Substitutions in a nanobody modelled against NifW

The target is the nitrogenase-stabilizing/protective protein NifW from Gammaproteobacteria, possibly a single domain of it: MEQALDYFEIGYESKFINEHRSQIVKRFNGNLILAKPDDWFAARRTLKNAYCKVQRSQFTKETRQACRGCTTCQRC

The starting binder is a 115-residue nanobody (VHH): QVQLQESGGGLVQAGGSLRLSCAASGSSLSNYPITWYRQAPGKQREWVATMLSEDMAIYASSVEGRFTLSRDNAKNTVYLQMNSLKPEDTAVYYCNLKENGVFYWGQGTQVTVSS

A model of the two together, with the target as the first chain:
């Protein structure tokens, strides 16, 4: 997983990958079926979206509400 | 020093099949994503497929269902099986490996699909 994120130039935290690897992989595979990427940028977006979705699911309820309108994988 | 060597290209009739090989020396392919690109004359290089891990491969929509990636770790080689080939698949095919921020490319193998 880390090698794939490095390949697509997506920033990540190693602790987060170690804790959530299977969740990210499962979501990425599901997103590929729906997105059907046809270039590197589309494939990158598919992986980034999977990583961000799992990352957001780990936010507390208060943190999620405070980050309304966030368009990145970073906490607001 | 990582070196990549593509092989298996050639001339084939439309509807035919070819299997390309990407053999590596100086690094283990099992540790890094391997990508196939292709470039037709007068066009930009186009992404074809990436083997992200041993059990995870992704394909451009133009080749999905026709092309299949596989790996032989004992031979340190990745394969691209190309079925139902079309004239539009005519290109030089390159394999690519990214190791520690550095991209390594093979010299390419020519695939020509006649109608």
């Amino acid at each position: 997983m880390e090698q794939a994120l490095d390949y697509f130039e997506i920033g990540y935290e190693s602790k987060f990958i170690n804790e959530h690897r299977s969740q990210i992989v499962k979501r990425f595979n599901g997103n590929l079926i729906l997105a059907k990427p046809d270039d590197w940028f589309a494939a990158r977006r598919t992986l980034k979206n999977a990583y961000c979705k799992v990352q957001r699911s780990q936010f507390t309820k208060e943190t999620r509400q405070a980050c309304r309108g966030c368009t990145t994988c970073q906490r607001c | 020093q990582v070196q990549l060597q593509e092989s298996g290209g050639g001339l084939v009739q439309a509807g035919g099949s070819l299997r390309l090989s990407c053999a590596a020396s100086g690094s283990s392919l099992s540790n890094y994503p391997i990508t196939w690109y292709r470039q037709a004359p007068g066009k930009q290089r186009e992404w074809v497929a990436t083997m992200l891990s041993e059990d995870m491969a992704i394909y451009a929509s133009s080749v999905e269902g026709r092309f299949t990636l596989s790996r032989d770790n004992a031979k340190n080689t990745v394969y691209l099986q190309m079925n139902s080939l079309k004239p539009e698949d005519t290109a030089v095919y390159y394999c690519n490996l990214k190791e520690n921020g550095v991209f390594y490319w093979g010299q390419g193998t020519q695939v020509t699909v006649s109608s």

The site considered here includes the target's N-terminal segment from Met1 to Glu9, a helical stretch from Arg21 to Leu32, and the loop and helix from Lys36 to Ala43. Residues are numbered sequentially along each chain, not by an antibody convention. All structures and binding changes are computed predictions, and none has been measured. Each design is made from, and compared with, the best so far, called the working design. Initially this is the starting nanobody, for which no reliable bound arrangement is found.

The L52W and F103Y variant of the binder is predicted to keep about the same affinity. It enlarges a hydrophobic side chain in CDR2 and adds a hydroxyl in CDR3. The nanobody still has no defined placement on the target, so the result says little about either position. Neither substitution is kept.

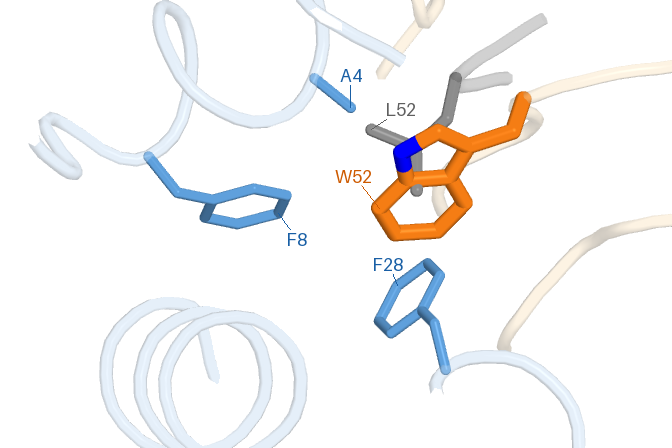
Binder substitution L52W near target Ala4, Phe8 and Phe28, with the old side chain gray, the new one orange and target residues blue. In every panel, a dashed line is a polar contact in that particular model; a bond that most other predictions lack is treated as absent in the text.

Relative to the working design, the combination of N31S, L52I and I58E is predicted to bind worse. It shortens a polar side chain in CDR1, while in CDR2 it moves a branch point and replaces a hydrophobic residue with an acid. With no dependable complex before or after, contacts cannot explain the decline. All three are discarded.

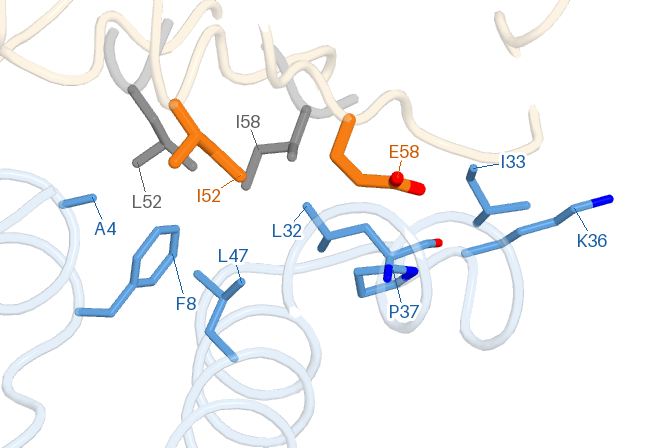
Binder substitutions I58E and L52I with target Ala4, Phe8, Leu32, Ile33, Lys36, Pro37 and Leu47.

The binder with S53D roughly matches the working design in predicted binding. The added negative charge in CDR2 leaves the placement unresolved, and the starting sequence stays in use.

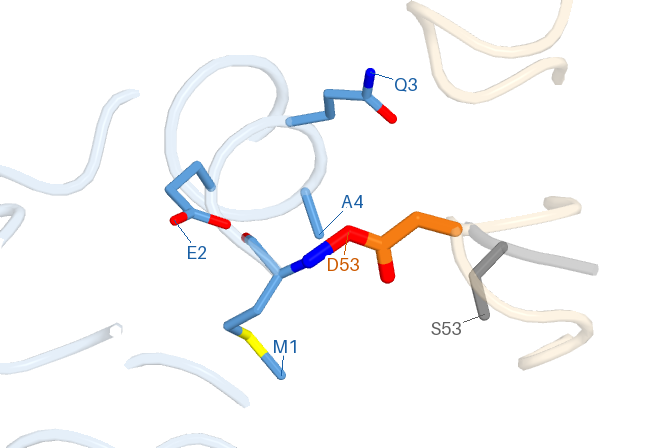
Binder substitution S53D with target Met1, Glu2, Gln3 and Ala4.

According to the model, P33K with M56A likely diminishes binding. CDR1 gains a long, positively charged side chain and CDR2 loses a long hydrophobic one. Again there are no trustworthy contacts to interpret, and the pair is dropped.

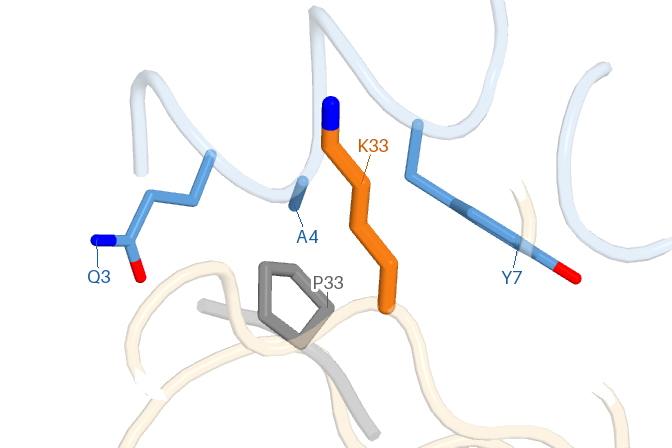
Binder substitution P33K with target Gln3, Ala4 and Tyr7.

With P33V and E54D, modelled binding to the target rises. The nanobody now takes up a well-defined position, with its Val33 in CDR1 resting against target Gln3, Ala4 and Tyr7. Binder Asp54 in CDR2 makes no persistent contact. Valine offers a compact hydrophobic surface and restores the backbone NH that proline lacks, which makes it the more plausible contributor, although the substitutions are not tested separately. This becomes the working design.

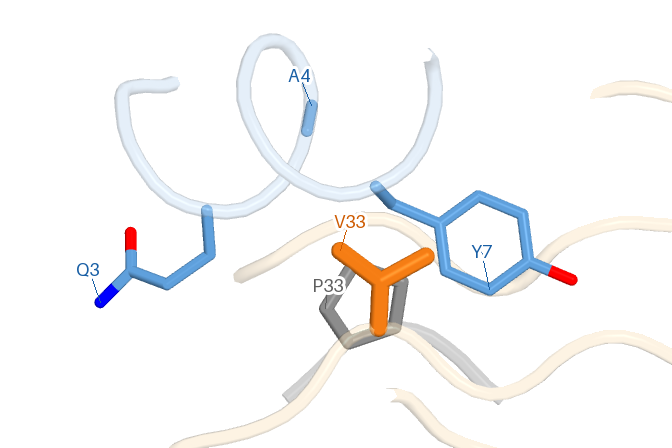
Binder substitution P33V with target Gln3, Ala4 and Tyr7.

The V33I and N96W variant is predicted to lose much of its affinity. In the working design, binder Asn96 in CDR3 lies against target Tyr7 and hydrogen bonds to it, while Val33 touches the same residue. With both enlarged, the defined complex disappears. Crowding around Tyr7 or loss of the amide's hydrogen bond could be responsible. Val33 and Asn96 are retained.

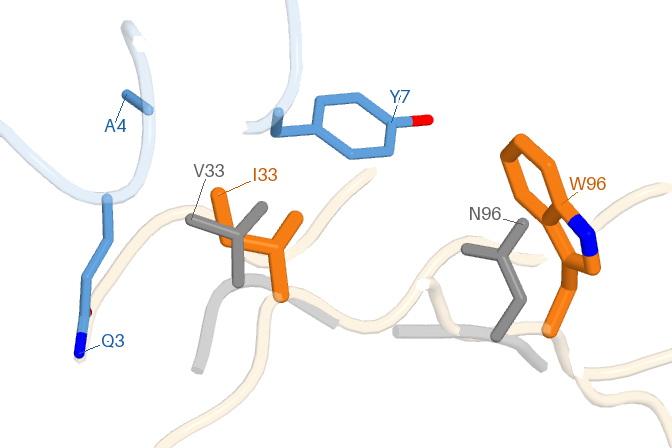
Binder substitutions V33I and N96W with target Gln3, Ala4 and Tyr7.

Compared with the working design, V33A with I34V is expected to bind worse. Binder Ala33 still touches target Tyr7 but no longer reaches Gln3 or Ala4, and binder position 34 has no lasting target contact in either form. Binder Lys98 gives up packing against target Asp6 and forms a salt bridge with Glu9. Alanine may be too small to fill the space, though an indirect effect of I34V remains possible. Neither is kept.

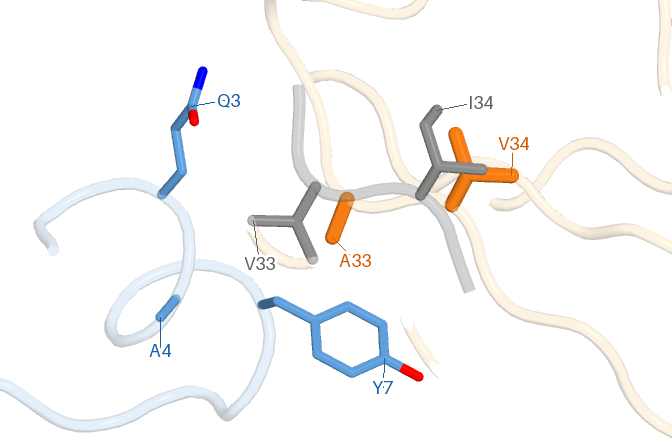
Binder substitutions V33A and I34V with target Gln3, Ala4 and Tyr7.

The binder with I58M is predicted to outbind the working design by a wide margin. Binder Ile58 in CDR2 sits against target Phe8, Phe28 and Leu32. Methionine preserves these contacts and also reaches Ala43, suggesting that a longer, unbranched, flexible side chain fits this hydrophobic patch better. Elsewhere, binder Tyr37 comes to rest on target Trp40 and binder Asn31 gains a backbone hydrogen bond to Gln3, while binder Ala60 loses contact with Asp38. The gain belongs to this one substitution, which is carried forward.

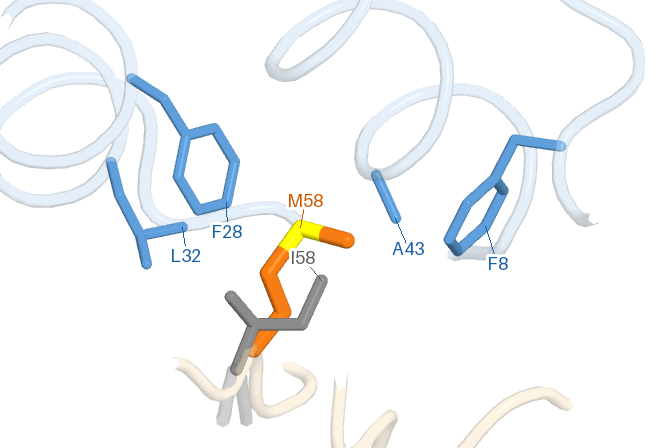
Binder substitution I58M with target Phe8, Phe28, Leu32 and Ala43.

In the model, A57M with M58V likely diminishes binding. Binder position 57 only grazes target Leu32, whether alanine or methionine. Binder Val58 holds on to target Phe28 and Leu32 but loses Phe8 and Ala43, consistent with a need for reach at this position. The interface also shifts: binder Leu52 meets target Tyr7 and other new contacts form, but binder Thr35 loses its packing on Tyr7 and binder Tyr37 its hydrogen bond to it. The working design is unchanged.

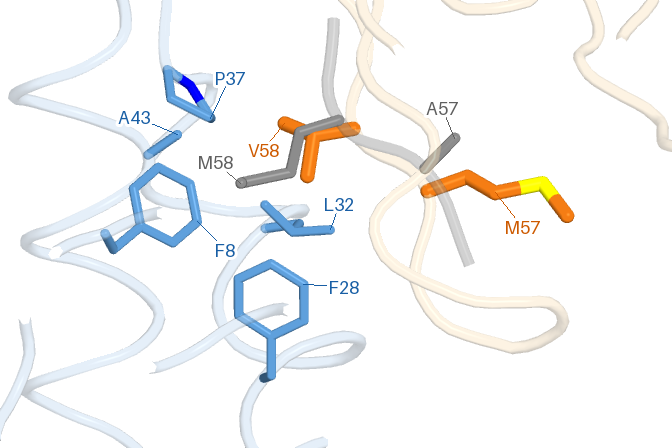
Binder substitutions M58V and A57M with target Phe8, Phe28, Leu32, Pro37 and Ala43.

When S53D, L97Y and F103Y are introduced together, predicted binding rises. Binder Ser53 makes no stable contact, whereas Asp53 lies against target Met1 and Gln3 and hydrogen bonds to the backbone of Met1, Glu2 and Gln3. A carboxylate suits the exposed NH groups at the start of a helix, which may outweigh the nearby negative charge of Glu2. Binder Tyr103 keeps the phenylalanine's packing on target Tyr7 and adds hydrogen bonds to the Tyr7 backbone and to Glu9. Binder position 97 only brushes Tyr7 before and after.

Binder Asp54 now also forms a salt bridge with target Arg21 and a hydrogen bond to the Met1 backbone. Binder Ser61 meets target Lys36, and binder Asn31 loses its bond to Gln3. The credit cannot be divided among the three substitutions, and all are adopted. S53D and F103Y each appeared earlier in a neutral design, perhaps because such directional bonds help only once the nanobody is seated.

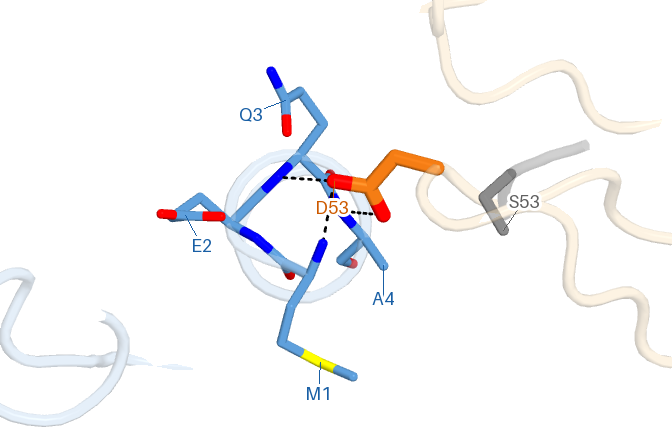
Binder substitution S53D with target Met1, Glu2, Gln3 and Ala4.

The L29I and A57L variant gains affinity in the prediction. Binder position 29 in CDR1 has no consistent target contact, and binder Leu57 only skims target Phe28 and Leu32, where alanine skimmed Leu32 alone. These direct contacts hardly explain the gain. A small repositioning may contribute: binder Leu52 now meets target Phe8 and binder Asp54 packs against Arg21, although Asp54 also approaches the like-charged Glu2 and binder Val33 leaves Ala4. Both substitutions join the working design.

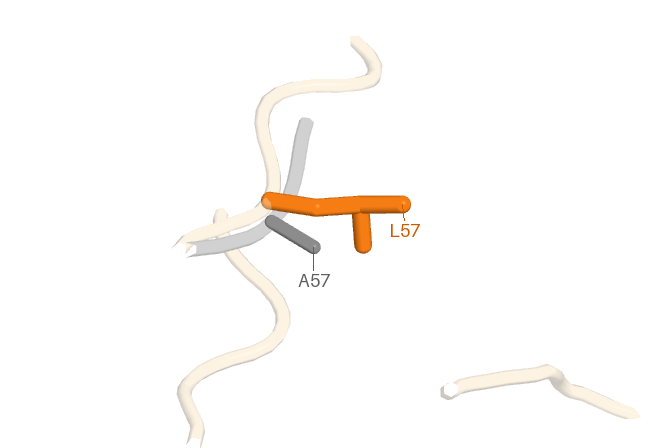
Binder substitution A57L, with no target residue close enough to be drawn.

Relative to the working design, M56D with N96T is predicted to bind far worse. Binder Met56 in CDR2 covers target Met1, Val25 and Phe28, a nonpolar surface where burying an aspartate would be costly. Threonine at binder position 96 is shorter than asparagine and may miss the hydrogen bond to target Tyr7. The variant has no reliable placement, and either change could be the cause. Both are rejected.

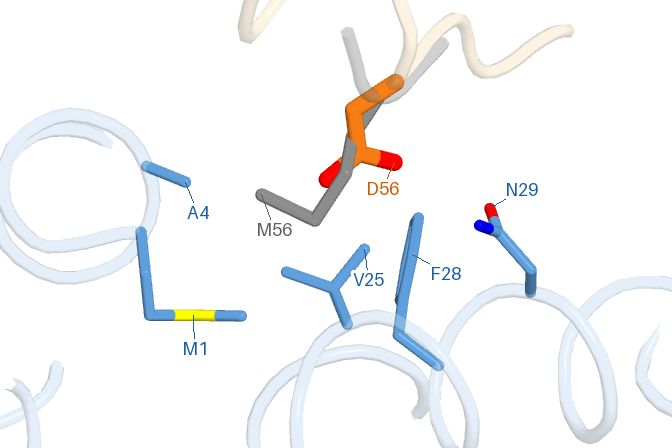
Binder substitution M56D, laid onto the earlier design's pose, with target Met1, Ala4, Val25, Phe28 and Asn29.

The binder with V33Y, M58V and N96F is expected to underperform the working design by a large margin. Binder Tyr33 touches target Gln3 and Tyr7, as valine does, but Val58 again loses Phe8 and Ala43, and Phe96 makes no sustained target contact. Binder Thr35 and Tyr37 lose their interactions with target Tyr7, and Tyr37 also leaves Trp40. New contacts from binder Asp55 and Ser61 apparently do not compensate for weakening both the Tyr7 network and the hydrophobic patch. None of the three is kept.

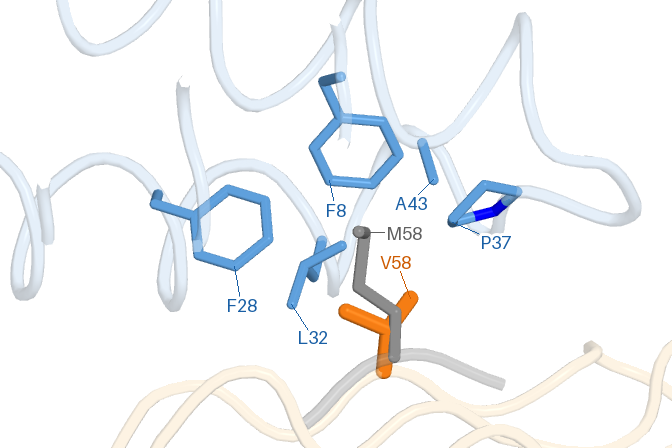
Binder substitution M58V with target Phe8, Phe28, Leu32, Pro37 and Ala43.

From what the model says, V33M likely diminishes binding sharply. Binder Met33 stays on target Tyr7 but trades Gln3 for Ala4 and Phe8. Binder Leu52 loses Phe8, and binder Asp53 loses both its packing on Met1 and its hydrogen bond to the Glu2 backbone, though Asn31 regains its bond to Gln3. The longer side chain appears to intrude on space used by CDR2, so added reach is not useful everywhere. Val33 stays.

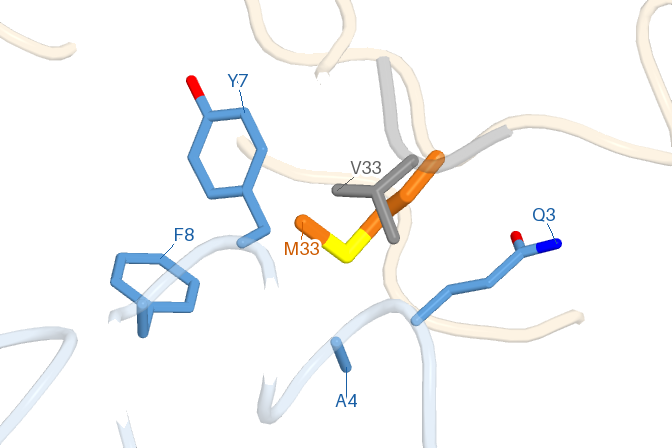
Binder substitution V33M with target Gln3, Ala4, Tyr7 and Phe8.

With V33W, modelled binding drops steeply. Valine's contacts with target Gln3 and Tyr7 give way to a complex with no settled arrangement. The indole ring is probably too large for the space, which agrees with the methionine result in pointing to a size limit at binder position 33. The substitution is discarded.

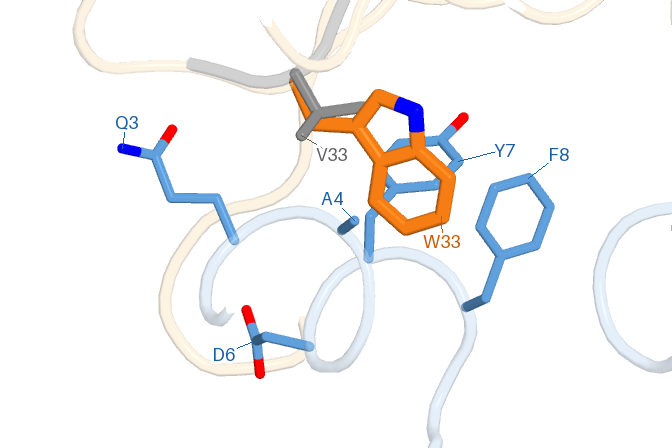
Binder substitution V33W, laid onto the earlier design's pose, with target Gln3, Ala4, Asp6, Tyr7 and Phe8.

The N31H and Y97V variant is predicted to keep about the same affinity. Binder position 31 makes only glancing contact with target Gln3, and position 97 with target Tyr7, both before and after. These positions seem peripheral, which also suggests that L97Y contributed little to the earlier gain. The working design stands.

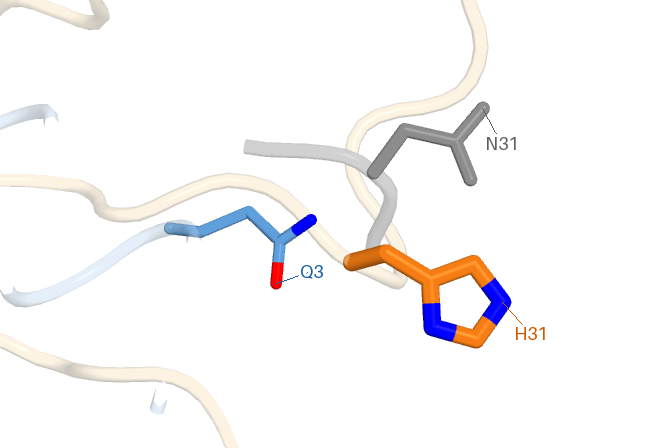
Binder substitution N31H with target Gln3.

The best design overall carries L29I, P33V, S53D, E54D, A57L, I58M, L97Y and F103Y. It is predicted to bind far better than the starting nanobody, through a confidently modelled interface.

Its sequence is: QVQLQESGGGLVQAGGSLRLSCAASGSSISNYVITWYRQAPGKQREWVATMLDDDMLMYASSVEGRFTLSRDNAKNTVYLQMNSLKPEDTAVYYCNYKENGVYYWGQGTQVTVSS

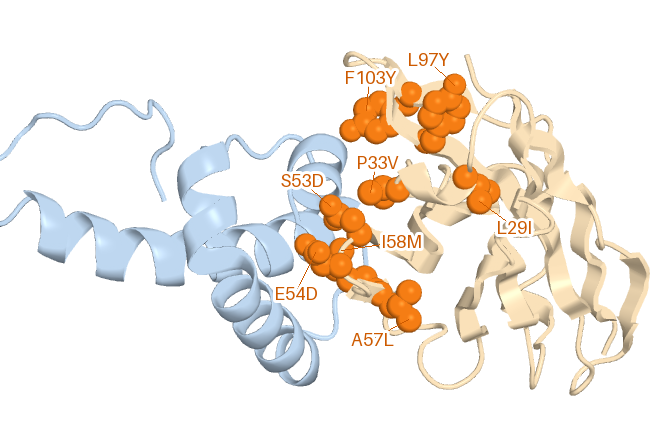
The whole final complex, with the target pale blue, the binder pale orange and side chains that differ from the start as orange spheres.

The predictions favor a binder that surrounds target Tyr7 and fills the neighboring hydrophobic patch. Around Tyr7, they favor a compact valine at binder position 33, with hydrogen-bonding side chains at Thr35, Tyr37, Asn96 and Tyr103, and Lys98 forming a salt bridge to target Asp6. On the patch, they favor long, flexible nonpolar residues: binder Met58 spans target Phe8, Phe28, Leu32 and Ala43, with Met56 and Leu52 alongside. At the edge, binder Asp53 caps the target's N-terminal backbone and Asp54 pairs with target Arg21. Binder framework Trp47 covers target Pro37 to Trp40 and Ala43, although, like Thr35, Tyr37 and Lys98, it is never varied.

The clearest things to avoid, on these predictions, are long or bulky residues at binder position 33 and shorter, branched ones at 58. Alanine at 33 and replacement of Met56 or Asn96 also look unfavorable, though these are seen only alongside other substitutions. Binder positions 31 and 97 appear the most tolerant of change.